How does an antibody grip a surface where acidic and basic side chains sit among prolines, isoleucines and a tryptophan? Charges need partners when they leave water, while nonpolar patches need close-fitting cover. This site, on an HTH iclR-type domain-containing protein from Sphingomonas, poses both problems.

Target sequence: MLPKELFAEPGWDLLLELFVADSNGHRLTARDVSDRANIPPTVLSRWLIHLTEIGFIVGDGDGNLDDLLTLSGKALDSIESVMSKANDLREAVS

Starting antibody Fv: VH: EVQLQQSGADLVKPGASVKLSCTASGFTLTHYIMHWVKQRPEQGLEWIGRIVPSTGTAKYDPKFQGKATITTDTSSNTAYLQLSSLTSEDTAVYYCASDIPEEDTLSRYWGQGTSVTVSS VL: DIQMTQSPASLSASVGETVTITCRASGNIDGLLAWYQQKQGKSPQLLVYSASSLADGVPSRFSGSGSGTQYSLKINSLQPEDFGSYYCQHDGFTPFTFGGGTKLEIK

The predicted pose of the binder on its target:
Amino acid sequence: MLPKELFAEPGWDLLLELFVADSNGHRLTARDVSDRANIPPTVLSRWLIHLTEIGFIVGDGDGNLDDLLTLSGKALDSIESVMSKANDLREAVS
Amino acid sequence: EVQLQQSGADLVKPGASVKLSCTASGFTLTHYIMHWVKQRPEQGLEWIGRIVPSTGTAKYDPKFQGKATITTDTSSNTAYLQLSSLTSEDTAVYYCASDIPEEDTLSRYWGQGTSVTVSS
Amino acid sequence: DIQMTQSPASLSASVGETVTITCRASGNIDGLLAWYQQKQGKSPQLLVYSASSLADGVPSRFSGSGSGTQYSLKINSLQPEDFGSYYCQHDGFTPFTFGGGTKLEIK
Repeated sequence: MLPKELFAEPGWDLLLELFVADSNGHRLTARDVSDRANIPPTVLSRWLIHLTEIGFIVGDGDGNLDDLLTLSGKALDSIESVMSKANDLREAVS
Repeated sequence: EVQLQQSGADLVKPGASVKLSCTASGFTLTHYIMHWVKQRPEQGLEWIGRIVPSTGTAKYDPKFQGKATITTDTSSNTAYLQLSSLTSEDTAVYYCASDIPEEDTLSRYWGQGTSVTVSS
Repeated sequence: DIQMTQSPASLSASVGETVTITCRASGNIDGLLAWYQQKQGKSPQLLVYSASSLADGVPSRFSGSGSGTQYSLKINSLQPEDFGSYYCQHDGFTPFTFGGGTKLEIK
């Protein structure tokens, strides 16, 4: 069972927004996500630095909200794994 | 409890170097940027630079490029500021600070400051 | 690089008054602005981040506002413990530049 805390972090919300956009052939800035999710921009800037540090986002680690963001292969693999486990739980319940 | 504990006051001669420390407790500094800030006597705050501890990547205000070197030792949960070729202009209190973002809030913790006096 | 112009440089006010401190950025910073209080001999403390978000533990008599290049810190019903210096800072992208500060003296 996946802990609900895994999905409560703004960092995961940012990754999921970027993943959906990437799947549709679009790239977003962190400012785009901040506006859509109504998260204070400085908070998202610091999460961007954190995600770059752990190798999930490709970038220079400045936290600049206007940089176009690229998910790393590590991030794509991790997101797909989480989504696959969520589908398994959904099917088991249905 | 989150704390940043800085090293003690230094009295140093012109031309020397000094290395200040800032040790984190109550959190692991690896995932959070660390800032260094200068305040000369009776002056305002000046941002020196920041470091991303996991990569060791530092960025500086241009005024401090070549003067300041920021490093970390993640095994000791400590950030460092080295100041080289000291002059009287370097006499100041130096603060470290760290940004800790939560879900939709930001905490910013400050060390107590380290006084550096450069006397001729 | 962004430069921050803070005014006034000093301010005297009585307990119970409302004061406003302003900060102007040399370019658009779109709400990436922090406000700090520093009491004599102490470290700075964060009051406001993201222009208008109040830091934990900060009394509600403090409020931040502004957008683009123009920002303000307002202190309602000034208390004796509000004496000290106040700084703004652009903290969205490097360099994270401080304003020149405002010294608030309580009559």

All structures and binding effects here are computed, and none has been tested experimentally. Binder residues are marked HC (heavy chain) or LC (light chain), and unmarked residues belong to the target. Numbering is sequential along each chain.

## Mutant 1

What happens to binding with HC E103Q, LC D30S and LC L32W? In the starting design, HC Glu103 grazes the target's Val43 and Trp47, LC Asp30 forms a salt bridge with Arg31, and LC Leu32 rests against Pro41 and Leu65.

It likely falls sharply, so the starting design remains the parent sequence. No reliable bound structure emerges. Tryptophan may be too bulky for the leucine's space, but the three effects cannot be separated.

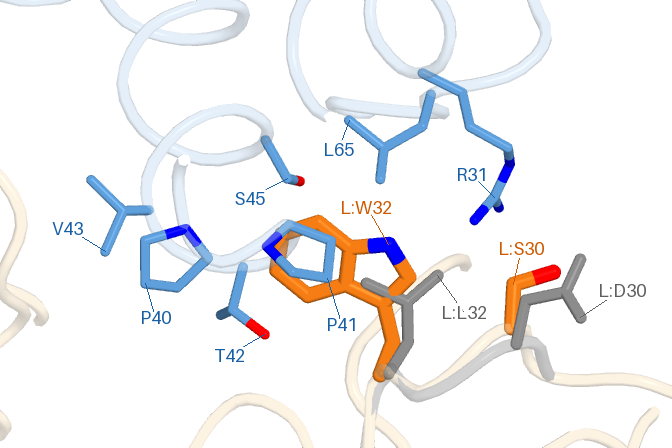
LC L32W and D30S overlaid on the parent pose near Arg31, Pro41 and Leu65, with old side chains gray, new ones orange and target residues blue. Here and below, any dashes link polar atoms that lie close in one sampled model; a bond that most other predictions lack is treated as absent in the text.

## Mutant 2

Is the mutant with HC T30Y, HC T105F and LC D30W predicted to bind more strongly? HC Thr30 and HC Thr105 only brush Glu53 and Val43, respectively, while LC Asp30 pairs with Arg31.

No, it appears to bind far more weakly and is dropped. Its placement is uncertain, though three new aromatic side chains could crowd the interface.

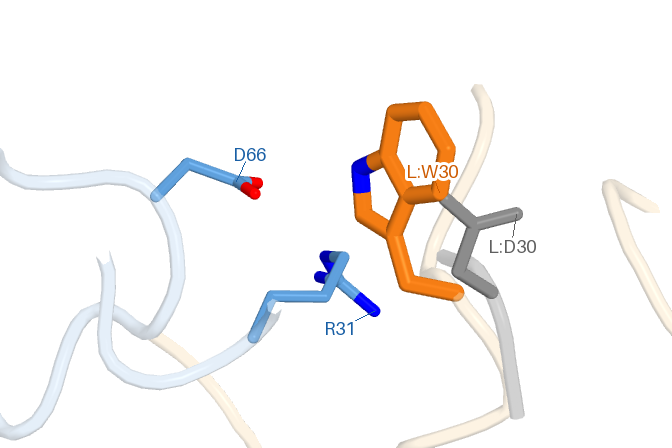
LC D30W overlaid on the parent pose near Arg31 and Asp66.

## Mutant 3

Do HC K59W, LC L32Y and LC D91T change how well the binder holds on? HC Lys59 pairs with Asp62, and LC Leu32 covers Pro41 and Leu65. LC Asp91 holds Arg46 through a salt bridge and a backbone hydrogen bond.

Yes, the predicted hold is greatly reduced, and the parent sequence stays. Without a dependable complex to inspect, the removal of two salt bridges is only a plausible cause.

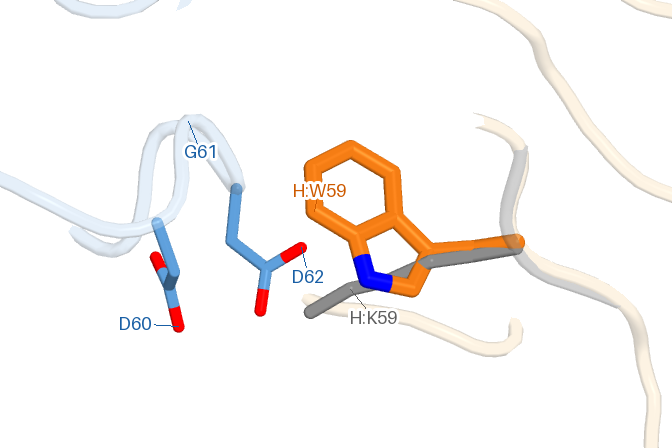
HC K59W overlaid on the parent pose near Asp60, Gly61 and Asp62.

## Mutant 4

How do HC R50K, D99Q and E103M alter recognition of the target? HC Arg50 hydrogen-bonds to the Gly61 backbone, HC Asp99 forms a salt bridge with Arg46, and HC Glu103 skims Val43 and Trp47.

Predicted recognition worsens greatly, and none is kept. The new contacts are unresolved, but neutral glutamine cannot replace aspartate's charge beside Arg46, which may contribute.

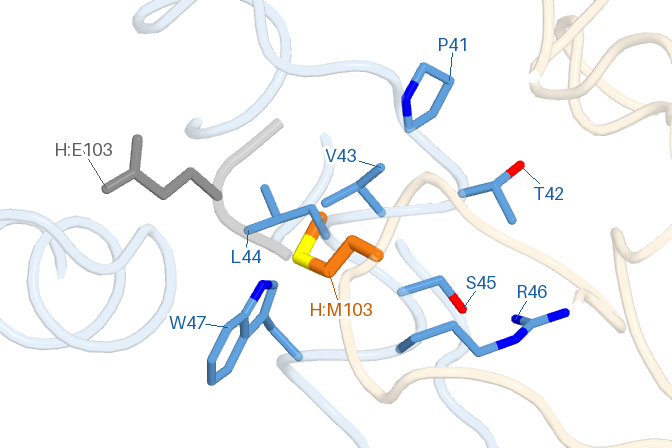
HC E103M overlaid on the parent pose near Val43, Arg46 and Trp47.

## Mutant 5

Is binding gained or reduced with HC P101Y, HC D104Y and LC D30T? HC Pro101 lies against Arg46 and Trp47, HC Asp104 hardly reaches Pro40 and Val43, and LC Asp30 pairs with Arg31.

It is predicted to be gained, and this mutant becomes the parent sequence. HC Tyr101 keeps the proline's contacts and adds a backbone hydrogen bond to Trp47. HC Tyr104 settles against Glu9, Pro10 and Ile39 and hydrogen-bonds to Asp13. LC Thr30 replaces the Arg31 salt bridge with a hydrogen bond. Elsewhere, HC His31 meets Glu5, LC Leu32 meets Thr42 and LC Phe93 meets Asp62, while LC Ser50 leaves Pro40.

Tyrosine probably suits this mixed surface because its ring covers nonpolar atoms while its hydroxyl serves polar ones, though the credit belongs to all three substitutions together.

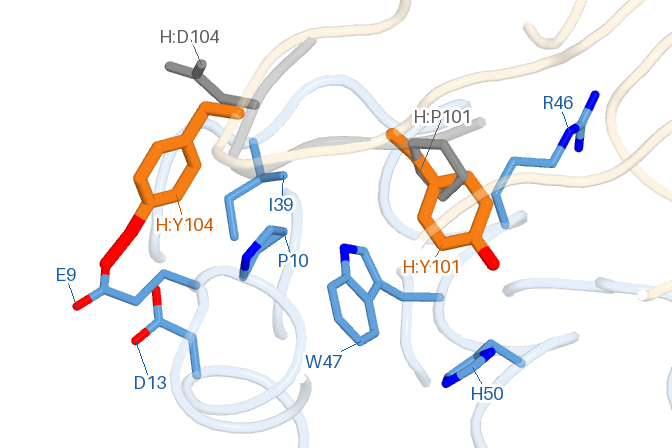
HC D104Y and P101Y with Pro10, Asp13, Ile39, Arg46 and Trp47.

## Mutant 6

What happens to binding with HC T55V? HC Thr55, in CDR-H2, touches Glu53 and Ile54.

It likely goes up, and the valine joins the parent sequence. In this model HC Val55 touches only Ile54, and HC His31 loses its contact with Glu5. Exchanging a hydroxyl for a methyl preserves the branched shape and probably gives nonpolar Ile54 a better-matched neighbor.

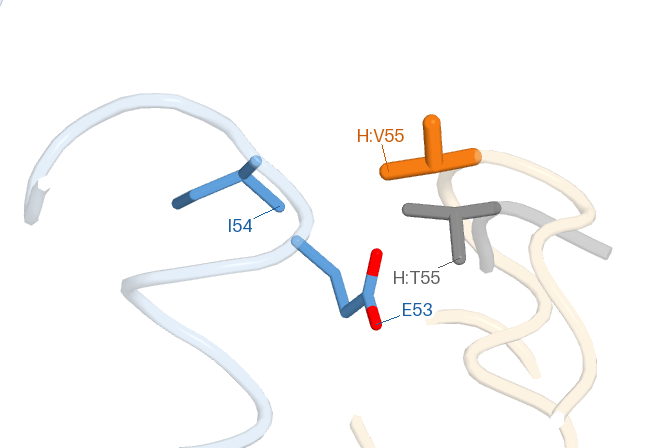
HC T55V with Glu53 and Ile54.

## Mutant 7

Is the mutant with HC R108K, LC L32R and LC G92K predicted to bind more strongly? HC Arg108 sits near the similarly charged Arg46, LC Leu32 contacts Pro41 and Leu65, and the LC Gly92 backbone hydrogen-bonds to Ser45.

No, it appears to bind much more weakly and is set aside. No clear binding arrangement is found. Two added long, positive side chains may fit poorly on a surface already carrying Arg31 and Arg46.

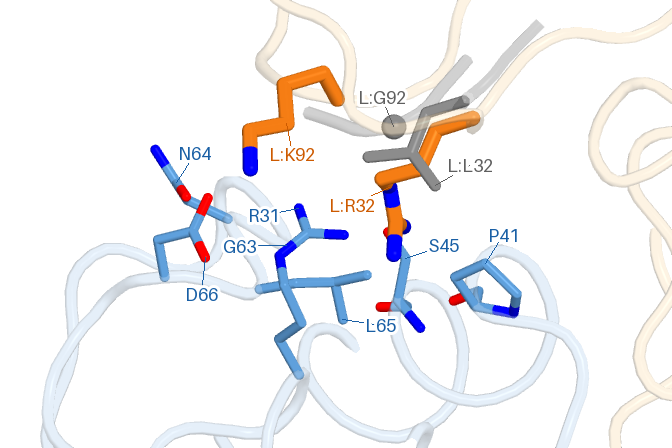
LC L32R and G92K overlaid on the parent pose near Arg31, Pro41, Ser45 and Leu65.

## Mutant 8

Do HC Y101V, LC T30D and LC D91T affect the binder's hold? HC Tyr101 now lies against Arg46, Trp47 and His50, hydrogen-bonding to the latter two. LC Thr30 hydrogen-bonds to Arg31, and LC Asp91 pairs with Arg46.

Yes, the modeled hold is far weaker, so the parent sequence stands. The complex is too uncertain to read, but losing both a ring and a negative charge around Arg46 may outweigh restoring the original LC Asp30.

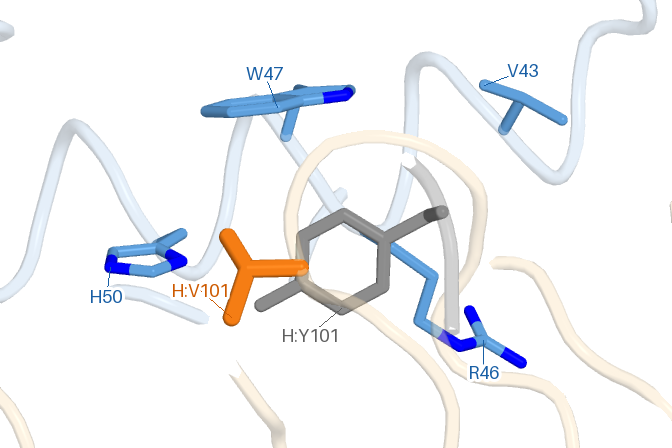
HC Y101V overlaid on the parent pose near Arg46, Trp47 and His50.

## Mutant 9

How do HC E102D, LC S50G and LC D91S alter recognition? HC Glu102 lightly touches Ala8, Glu9, Pro10 and Trp47. LC Ser50 contacts Pro41 and hydrogen-bonds to Thr42, while LC Asp91 pairs with Arg46.

Computed recognition worsens severely, and the mutant is discarded. It has no trustworthy bound structure. Removal of LC Asp91 is again a suspect, although other changes accompany it.

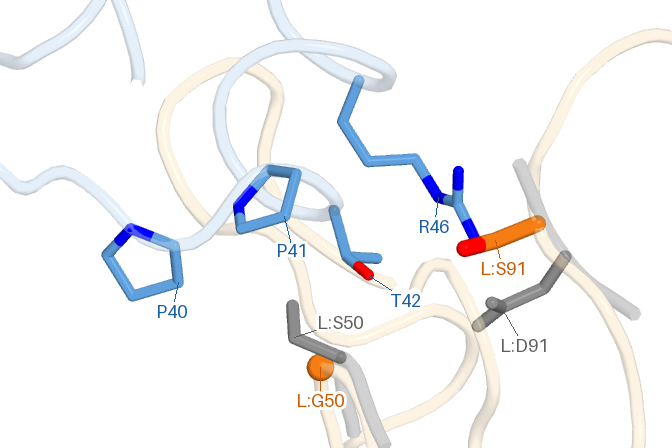
LC D91S and S50G overlaid on the parent pose near Pro41, Thr42 and Arg46.

## Mutant 10

Is binding gained or reduced with HC L29I, HC R108T and LC S50I? HC Leu29 has no lasting target contact, HC Arg108 lies close to Arg46, and LC Ser50 touches Pro41 and hydrogen-bonds to Thr42.

A gain is predicted, and all three enter the parent sequence. Neither HC Ile29 nor HC Thr108 consistently touches the target. LC Ile50 stays against Pro41 but gives up the Thr42 hydrogen bonds. HC Leu106 now reaches Thr42 and Arg46, while LC Tyr49 leaves Pro40.

Relieving repulsion near Arg46 and giving Pro41 a nonpolar partner may both help, but neither effect is isolated.

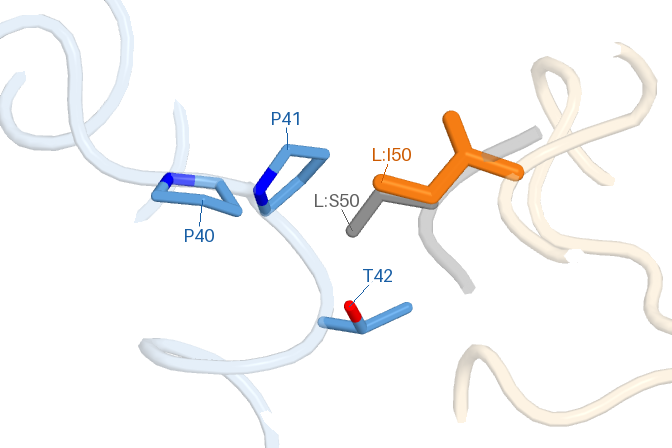
LC S50I with Pro40, Pro41 and Thr42.

## Mutant 11

What happens to binding with HC Y104R, HC L106G and LC F93N? HC Tyr104 covers Pro10, Ile39 and Pro40 and hydrogen-bonds to Asp13. HC Leu106 contacts Thr42 and Arg46, and LC Phe93 rests on Asp62 and Asn64.

It likely drops steeply, leaving the parent sequence unchanged. New contacts cannot be assigned, but replacing all three side chains probably strips away considerable packing.

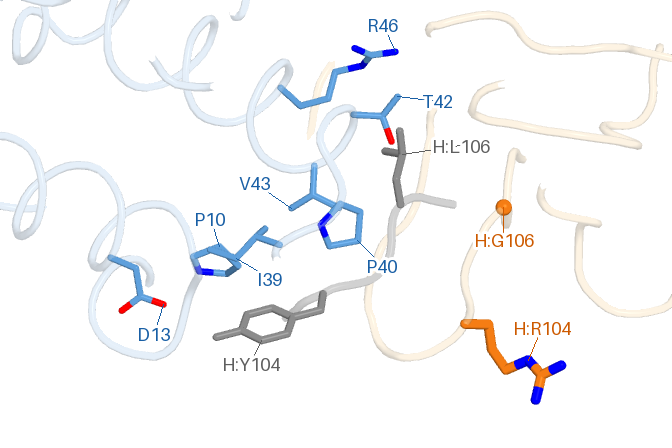
HC Y104R and L106G overlaid on the parent pose near Pro10, Asp13, Thr42 and Arg46.

## Mutant 12

Is the HC Y104M mutant predicted to bind more strongly? HC Tyr104, in CDR-H3, spans Pro10, Ile39 and Pro40 and hydrogen-bonds to Asp13.

No, it appears to bind far more weakly, so tyrosine stays. Although no convincing complex forms in the model, this single substitution suggests that nonpolar bulk is insufficient here. Methionine lacks both the flat ring and the hydroxyl.

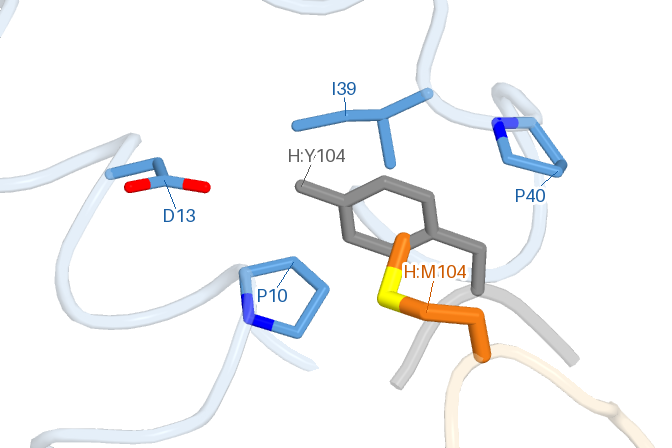
HC Y104M overlaid on the parent pose near Pro10, Asp13, Ile39 and Pro40.

## Mutant 13

Do HC T30R, HC I33E and LC D91W change how firmly the binder holds? HC Thr30 now grazes Glu5 and His50, HC Ile33 lies against Arg46 and Ile49, and LC Asp91 pairs with Arg46.

Yes, the expected hold is much reduced, and none is carried forward. The geometry is unresolved, but placing a charge beside Ile49 and swapping an Arg46 partner for bulky tryptophan could each be costly.

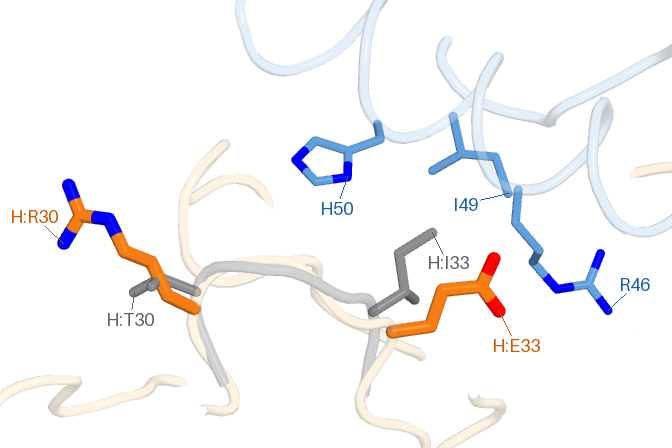
HC I33E and T30R overlaid on the parent pose near Arg46, Ile49 and His50.

## Mutant 14

How do HC R50K, HC V52K and LC F93M alter recognition? HC Arg50 now touches Ile49, pairs with Glu53 and hydrogen-bonds to the Gly61 backbone. HC Val52 contacts Glu53, and LC Phe93 meets Asp62 and Asn64.

Predicted recognition becomes far worse, and the parent sequence is retained. No reliable contacts explain why. Lysine keeps arginine's charge but may be unable to bridge the same partners.

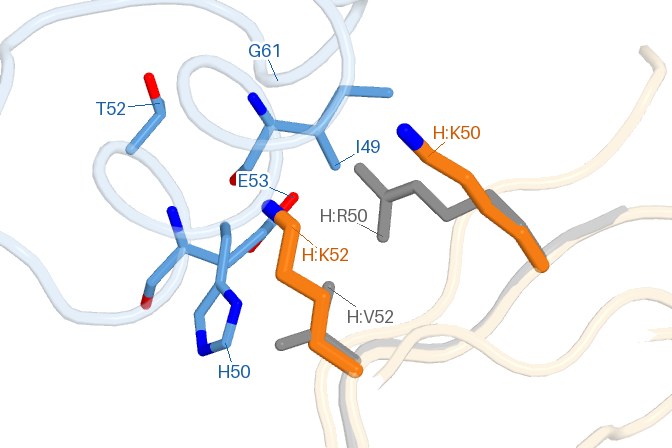
HC R50K and V52K overlaid on the parent pose near Ile49, Glu53 and Gly61.

## Mutant 15

Is binding gained or reduced with HC Y104D? HC Tyr104 sits against Pro10, Ile39 and Pro40, with a hydrogen bond to Asp13.

It is predicted to be greatly reduced, so this return to the starting residue is dropped. Its bound position is uncertain, but aspartate probably covers too little of the patch and may repel Asp13.

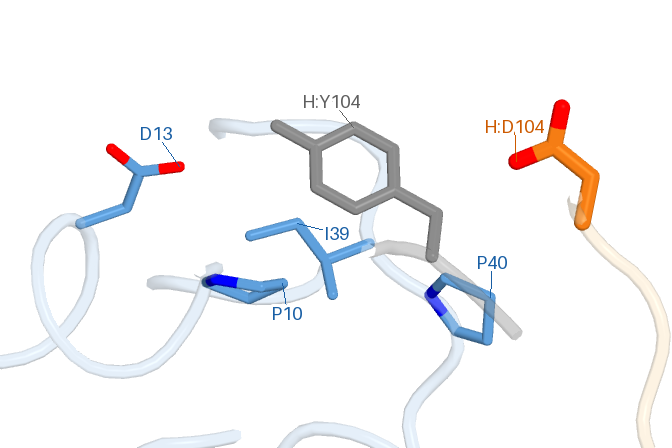
HC Y104D overlaid on the parent pose near Pro10, Asp13, Ile39 and Pro40.

## What the target wants

Mutant 10 is the best design overall, with far better predicted binding than the start. It carries HC L29I, T55V, P101Y, D104Y and R108T, plus LC D30T and S50I.

Final sequence: VH: EVQLQQSGADLVKPGASVKLSCTASGFTITHYIMHWVKQRPEQGLEWIGRIVPSVGTAKYDPKFQGKATITTDTSSNTAYLQLSSLTSEDTAVYYCASDIYEEYTLSTYWGQGTSVTVSS VL: DIQMTQSPASLSASVGETVTITCRASGNITGLLAWYQQKQGKSPQLLVYIASSLADGVPSRFSGSGSGTQYSLKINSLQPEDFGSYYCQHDGFTPFTFGGGTKLEIK

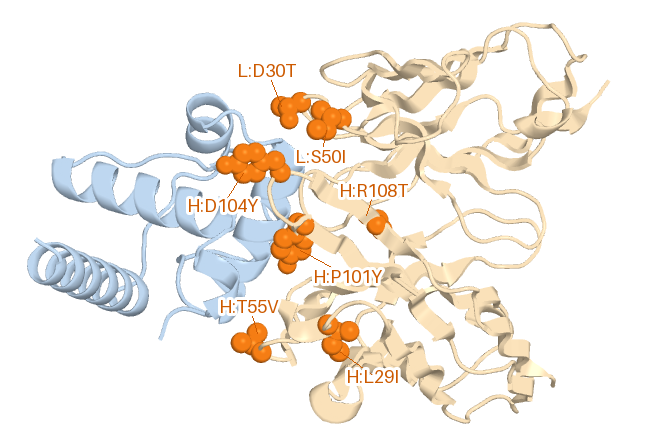
The final complex, with the target pale blue, the binder pale orange and side chains that differ from the start as orange spheres.

The predictions most directly favor HC Tyr104, with a ring for the Pro10, Ile39 and Pro40 patch and a hydrogen bond for Asp13, and nonpolar HC Val55 beside Ile54. Single substitutions support both.

The remaining preferences rest on modeled contacts and combined substitutions. They favor surrounding Arg46 with acidic HC Asp99 and LC Asp91, plus nonpolar or aromatic packing from HC Ile33, HC Tyr101, HC Leu106 and LC Phe96. Basic HC Arg50 and HC Lys59 complement Glu53 and Asp62, aliphatic LC Leu32 and LC Ile50 cover Pro41, and small, polar LC Thr30 serves Arg31.

The predictions argue against replacing HC Tyr104, removing the acids around Arg46, placing positive charge near it, or crowding LC position 32 with larger side chains.